Student: The target is immunity protein 22 of a polymorphic toxin system from Actinomycetes.

Target sequence: MGTMVSVRGWLQCDDGQLAQIKEIVEADDPEHTYSGGWAFPARQYNAVRWAFYGGDIRAVSLDWFEERLRQIAQLPASCQDDEYDERPRGLFLVSHDVEGMSEWRVHNGGLAIGLPDGDYHYLDA

Starting nanobody: QWQLVESGGGLVQAGGSLRLSCTASGFTVSDAIMGWYRQTAGNEREWVAFILVDGFTIYADSVKGRFTISRDNAKNTVYLQMNSLKPEDTAVYYCAALEDGSKKFSWGQGTPVTVSS

Structure prediction before any mutation:
Amino acid sequence: MGTMVSVRGWLQCDDGQLAQIKEIVEADDPEHTYSGGWAFPARQYNAVRWAFYGGDIRAVSLDWFEERLRQIAQLPASCQDDEYDERPRGLFLVSHDVEGMSEWRVHNGGLAIGLPDGDYHYLDA
Amino acid sequence: QWQLVESGGGLVQAGGSLRLSCTASGFTVSDAIMGWYRQTAGNEREWVAFILVDGFTIYADSVKGRFTISRDNAKNTVYLQMNSLKPEDTAVYYCAALEDGSKKFSWGQGTPVTVSS
Repeated sequence: MGTMVSVRGWLQCDDGQLAQIKEIVEADDPEHTYSGGWAFPARQYNAVRWAFYGGDIRAVSLDWFEERLRQIAQLPASCQDDEYDERPRGLFLVSHDVEGMSEWRVHNGGLAIGLPDGDYHYLDA
Repeated sequence: QWQLVESGGGLVQAGGSLRLSCTASGFTVSDAIMGWYRQTAGNEREWVAFILVDGFTIYADSVKGRFTISRDNAKNTVYLQMNSLKPEDTAVYYCAALEDGSKKFSWGQGTPVTVSS
């Protein structure tokens, strides 16, 4: 029985982090079954970069997706000033066919999974 | 208290190799994100290579294929093997450790690397 999970979300990062994200999302996906859901907009005027995801994943593969996000969350900033370490941040809405919706928050070097609560101020920190 | 002690820097000719070491105390290297930044005068520290908690390795494009980061848990040490060195690799190399959930690195003292042409 192939229970499905719908995933859609985004990451905010810098240029060096984006290069690493592209490599991480291909890890352990040799047939490109799920990594094809990633989209990488072209550079705009500033150093902020983005990665977006949209796709359906078999529930048995959700641990793979979670592991990719936990690796991404750890990525150190490409350049370090003395004041801040700007690791990637993001939000994924994950709709499990059986268990319902959860929010997967990428922030502070980790991945926090919880019920939707409508508070997104961590994105402004 | 977390401490990082670097060694292995020095003067080397272009095309040569060096191996940097970073020995940690106060924590286990496999429990932290460990790696290296480098810095030239008047510039920000730039990211070079890191090993993630699960052992996954990441490299800046400028060093990919030439540098290799590795971890020896028995010695609580992280290594940066630098091959095919170029003059533009000249910098002070800093070992960095980042605990889960922290915004601040613990830094080593820095070890100078000079690559002469």

All structures and binding outcomes here are computed predictions, not measurements. What does the binder variant Asp54Ser/Leu98Asp/Phe105Lys do?

Tutor: It gives a predicted loss. In the starting design, Asp54 hydrogen-bonds to target Gln71, Leu98 rests against target Arg87, and Phe105 lies against target Gln80 and Asp85. The variant cannot be placed reliably on the target, so its contacts are unknown, and no single edit can take the blame.

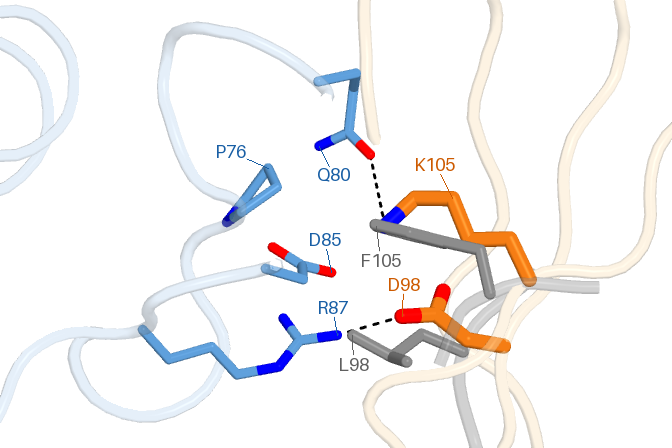
Phe105Lys and Leu98Asp, with old side chains gray, new ones orange, and target Pro76, Gln80, Asp85 and Arg87 blue. Each close-up shows one of several predicted models, with close polar atoms joined by dashes; only those that persist from model to model count as bonds in the text.

Student: What about Asp54Asn alone?

Tutor: That is expected to be a weaker binder. Asp54 bonds to target Gln71 but sits near the negative target Glu67, so a neutral amide might seem helpful. Yet no dependable binding arrangement emerges, leaving the loss unexplained.

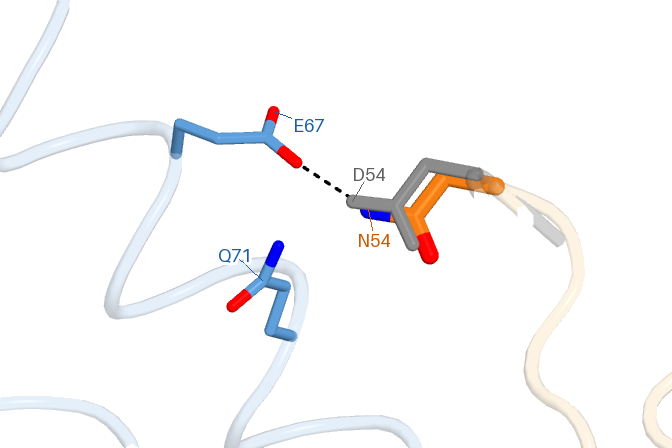
Asp54Asn beside target Glu67 and Gln71.

Student: How does Leu52His fare?

Tutor: A loss is predicted. Leu52 nestles against Gln71 and Gln74 on a target helix. A flat, polar histidine may fit there less well, though the variant's position is too uncertain to tell.

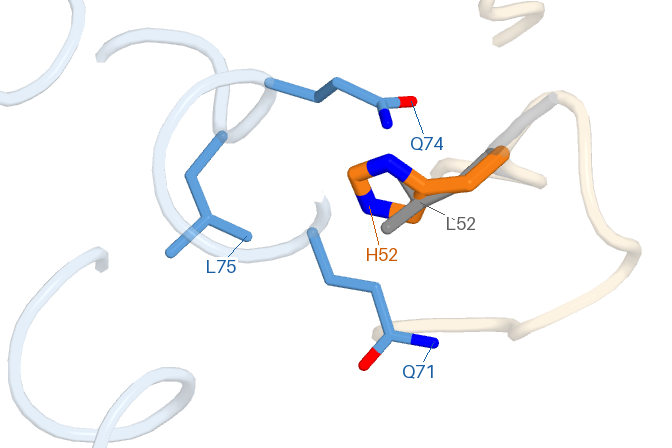
Leu52His laid onto the earlier design's pose, with target Gln71, Gln74 and Leu75.

Student: And Gly101Asn?

Tutor: Predicted binding is about unchanged, so the starting design remains the incumbent. Both glycine and asparagine only graze target Arg87 and Asn108. Binder Glu44 picks up a contact with target Asp81, without evident benefit.

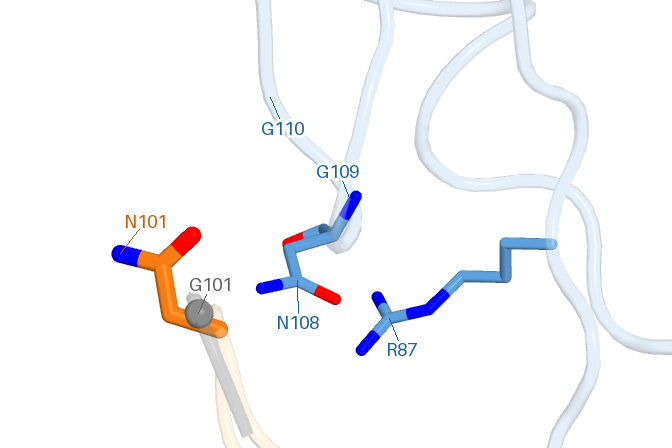
Gly101Asn with target Arg87, Asn108, Gly109 and Gly110.

Student: What happens with Ile33Tyr?

Tutor: It is expected to bind more weakly. Ile33 leans on target Gln74, while the tyrosine variant has no trustworthy placement. The larger ring may simply lack room.

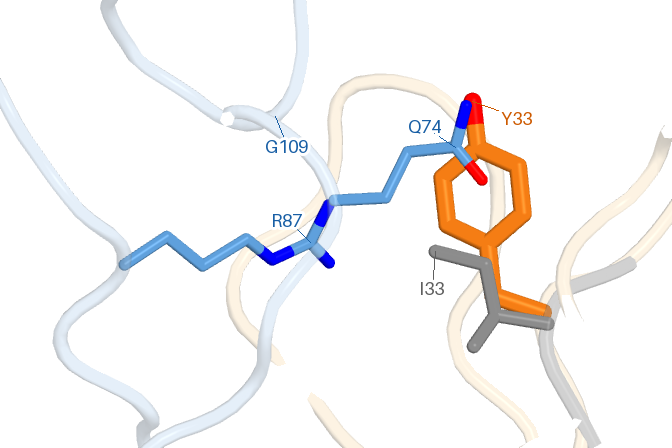
Ile33Tyr with target Gln74, Arg87 and Gly109.

Student: What does Ile58Tyr/Ser102Thr give?

Tutor: A predicted loss. Ile58 sits against target Gln20 and Leu75, and the backbone of Ser102 hydrogen-bonds to target Arg87. Both edits add bulk, but the resulting complex is uncertain and their effects cannot be separated.

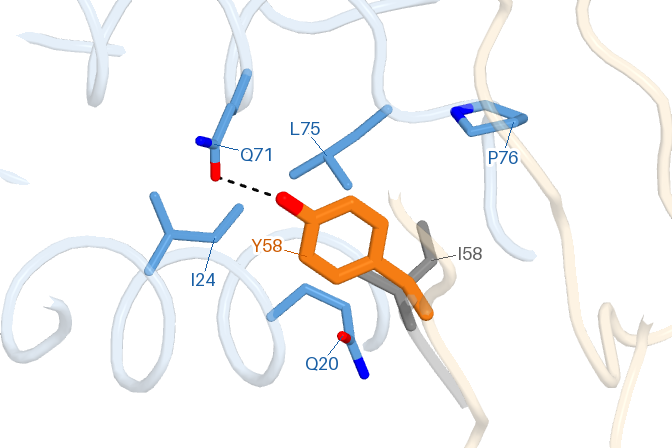
Ile58Tyr among target Gln20, Ile24, Gln71, Leu75 and Pro76.

Student: How about Lys103Asn?

Tutor: This is a predicted gain, and the variant becomes the incumbent. Lys103 brushes target Asp85, Arg87 and Asn108, whereas Asn103 brushes target Gln80 and Arg87. Binder Phe105 also gains contact with target Pro76. Removing a positive charge near the target's arginine may help the binder's CDR3 loop settle.

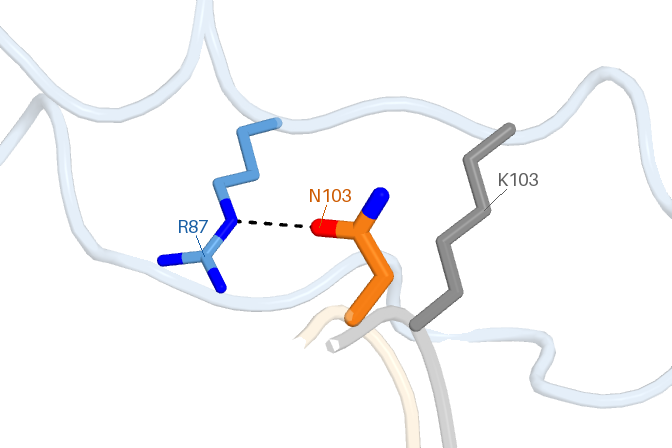
Lys103Asn near target Arg87, with the old binder laid onto the new pose.

Student: What does Ile58Leu/Phe105Lys do on that background?

Tutor: It is expected to make a weaker binder. Leu58 keeps the isoleucine's contacts with target Gln20, Glu23 and Ile24. Lys105 forms a salt bridge with target Asp85 and a backbone hydrogen bond with target Glu83, but gives up the phenylalanine's hold on target Pro76 and Gln80. The ring may be worth more than the charge pair, although Leu58 could contribute.

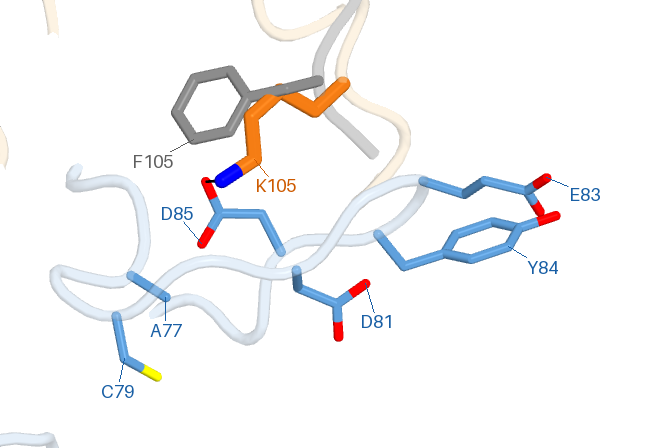
Phe105Lys with target Ala77, Cys79, Asp81, Glu83, Tyr84 and Asp85, the old binder laid onto the new pose.

Student: And Val53Ile?

Tutor: A stronger binder is expected, so Ile53 joins Asn103 in the incumbent. Either side chain makes only glancing contact with target Gln74. Neighboring binder Asp54 is no longer close to target Glu67, which might ease repulsion, but the contacts offer little firm explanation.

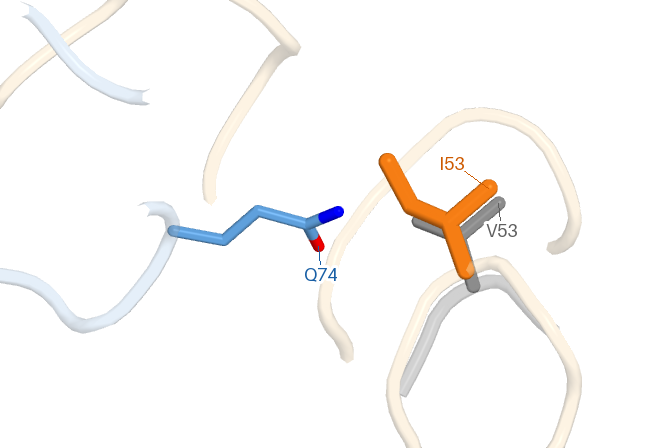
Val53Ile beside target Gln74.

Student: What comes of Phe50Arg/Ser102Asp?

Tutor: The pair brings a predicted loss. Phe50 covers target Gln20, Leu75 and Pro76. Arg50 keeps the proline contact and hydrogen-bonds to the glutamine, but leaves the leucine. Asp102 preserves the backbone bond to target Arg87, while binder Asp54 is again near target Glu67. A charge may suit the largely nonpolar patch at Phe50 poorly, though neither edit is isolated.

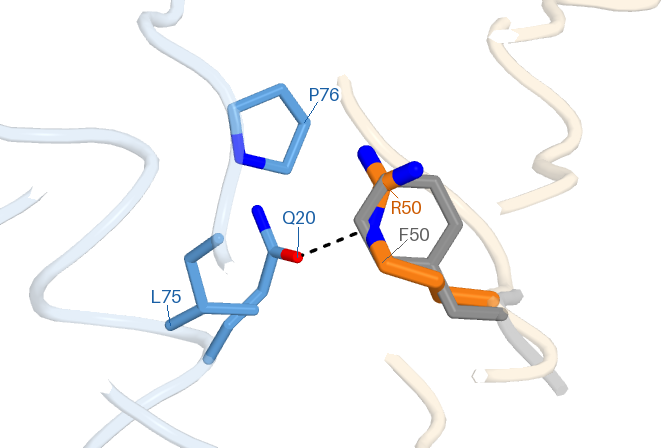
Phe50Arg with target Gln20, Leu75 and Pro76.

Student: What does Asp54Ser do by itself?

Tutor: It causes a large predicted loss. The incumbent's Asp54 hydrogen-bonds to target Gln71, and with serine the binder finds no convincing fit. Since asparagine also fares worse, the carboxylate itself may matter.

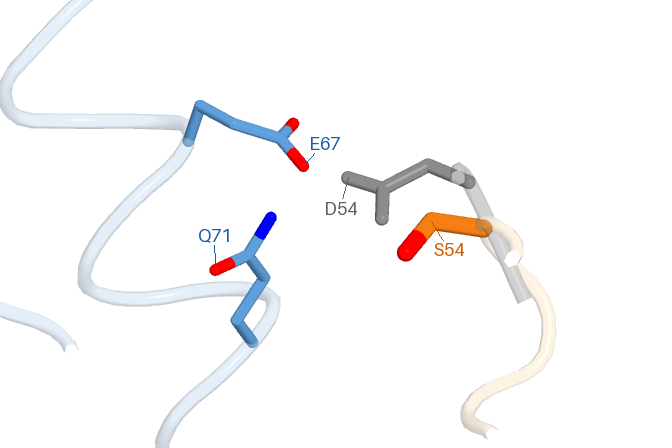
Asp54Ser beside target Glu67 and Gln71.

Student: How does Glu99Gln compare?

Tutor: It is predicted to be roughly neutral, and the incumbent stays. Both residues only skim target Arg87, which suggests that this negative charge contributes little.

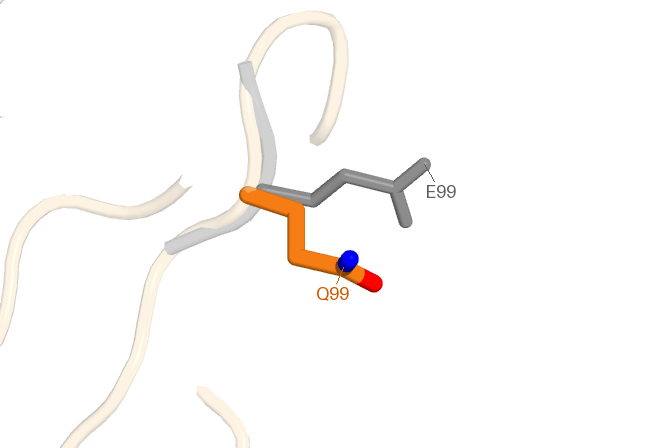
Glu99Gln, with no target residue close enough to be drawn.

Student: What about Ile33Ala/Thr57Ile/Phe105Tyr?

Tutor: Together they give a predicted gain, and all three enter the incumbent. Ala33 retains only a faint touch on target Gln74, and position 57 has no stable target contact before or after. Phe105 lies against target Pro76 and Gln80. Tyr105 instead lies against target Gln80 and Asp85, hydrogen-bonds to the backbone of target Ala77, and pairs backbones with target Glu83.

The binder also shifts. Its Tyr37 gains contacts with target Pro76, Ala77 and Gln80, while its Phe50 leaves target Gln20 and Leu75, and its Phe56 leaves target Ala27. A better grip on the target loop is a plausible cause, but the credit belongs to the combination.

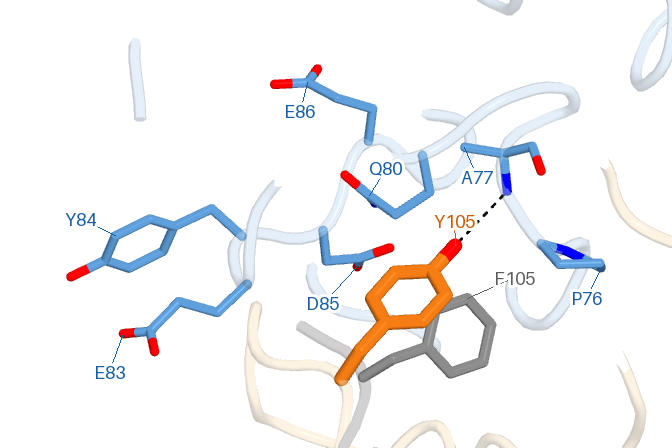
Phe105Tyr with target Pro76, Ala77, Gln80 and Glu83 through Glu86, the old binder laid onto the new pose.

Student: And Phe50Leu/Tyr105Arg?

Tutor: That variant is expected to be a weaker binder. Leu50 still meets target Pro76. Arg105 keeps the contacts with target Gln80, Glu83 and Asp85 and adds a salt bridge to that aspartate, but loses the bond to target Ala77. Binder Tyr37 also loses its hold on the loop. As with lysine, charge seems a poor substitute for a ring at 105, though Leu50 may share responsibility.

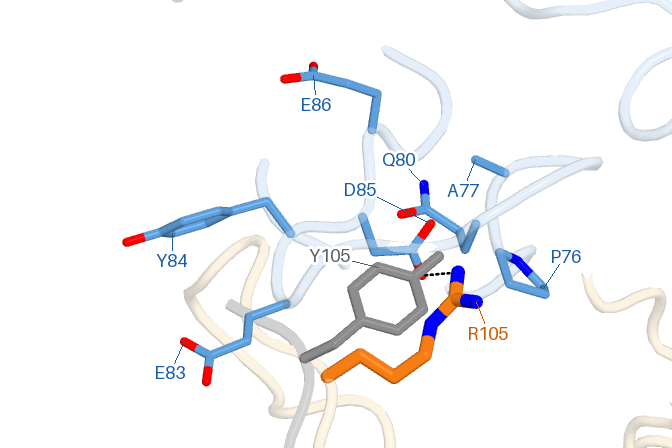
Tyr105Arg with target Pro76, Ala77, Gln80 and Glu83 through Glu86.

Student: How does Asp54Ser fare in the shifted incumbent?

Tutor: The predicted loss is large. Ser54 keeps the hydrogen bond to target Gln71 and removes the like-charge pairing with target Glu67, which this incumbent has. Farther away, a backbone bond forms between binder Ser102 and target Asn108, and one between binder Asn103 and target Asp85 disappears. These contacts do not account for so large a drop, but they suggest that aspartate offers more than its hydrogen bond.

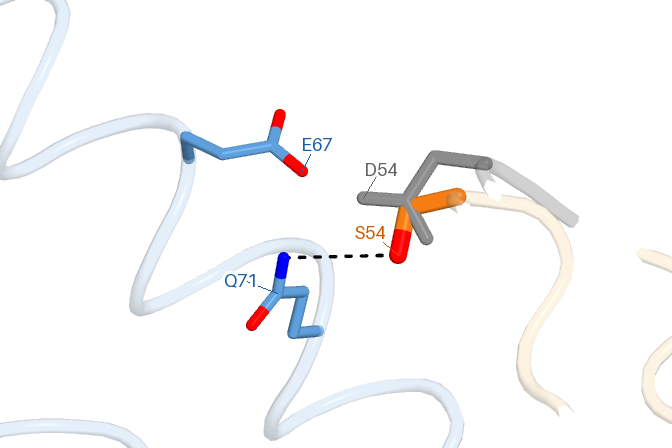
Asp54Ser with target Glu67 and Gln71.

Student: What does Phe56Tyr/Asp100Pro do?

Tutor: It is expected to be a stronger binder and becomes the incumbent. Tyr56 rests on target Ile24 and Gln71, just as phenylalanine does. Asp100 lightly touches target Asn108, Gly109 and Gly110, and Pro100 is similarly peripheral, near target Arg87, Asn108 and Gly109. Proline might stiffen CDR3, but the contacts do not reveal which edit helps.

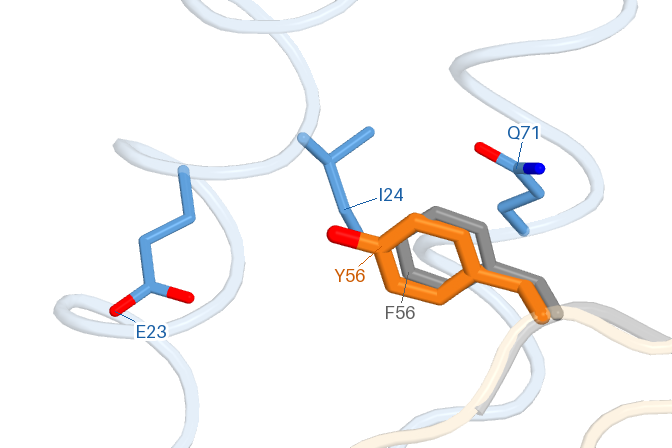
Phe56Tyr with target Glu23, Ile24 and Gln71.

Student: Which design is best overall?

Tutor: This incumbent, which is expected to be a far stronger binder than the start and has a confidently modeled interface. It carries Ile33Ala/Val53Ile/Phe56Tyr/Thr57Ile/Asp100Pro/Lys103Asn/Phe105Tyr.

Final sequence: QWQLVESGGGLVQAGGSLRLSCTASGFTVSDAAMGWYRQTAGNEREWVAFILIDGYIIYADSVKGRFTISRDNAKNTVYLQMNSLKPEDTAVYYCAALEPGSNKYSWGQGTPVTVSS

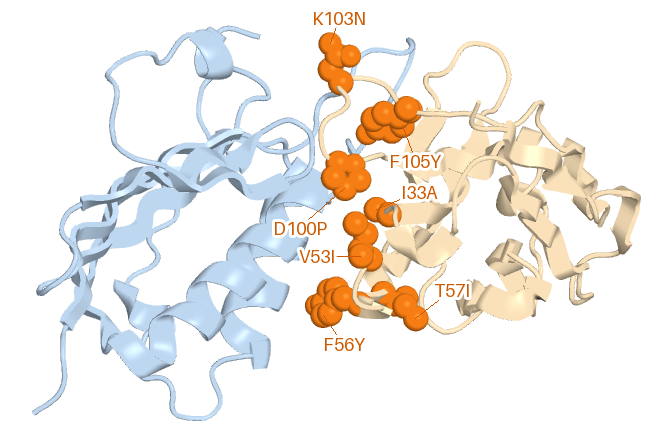
The whole final complex, with the target pale blue, the binder pale orange, and side chains that differ from the start as orange spheres.

Student: So what does this target want from a binder?

Tutor: The predictions favor aromatic side chains along the target loop from Pro76 to Gln80, supplied by binder Tyr37, Trp47, Phe50, Tyr105 and Trp107, with backbone hydrogen bonds from binder Arg45 and Trp47. Against the target helices, they favor nonpolar binder residues at 52, 53 and 58, a ring at 56, and especially aspartate at 54, despite the nearby target Glu67. Binder Lys64 adds a salt bridge to target Glu23. In CDR3, Leu98 and backbone hydrogen bonds hold target Arg87, and neutral asparagine is preferred to lysine at binder position 103.

On the binder, the predictions argue against serine or asparagine at 54, histidine at 52 and tyrosine at 33. More tentatively, because those edits come in combinations, they disfavor replacing Ile58, removing the ring at 50, or trading the ring at 105 for a positive charge, even one that forms a salt bridge.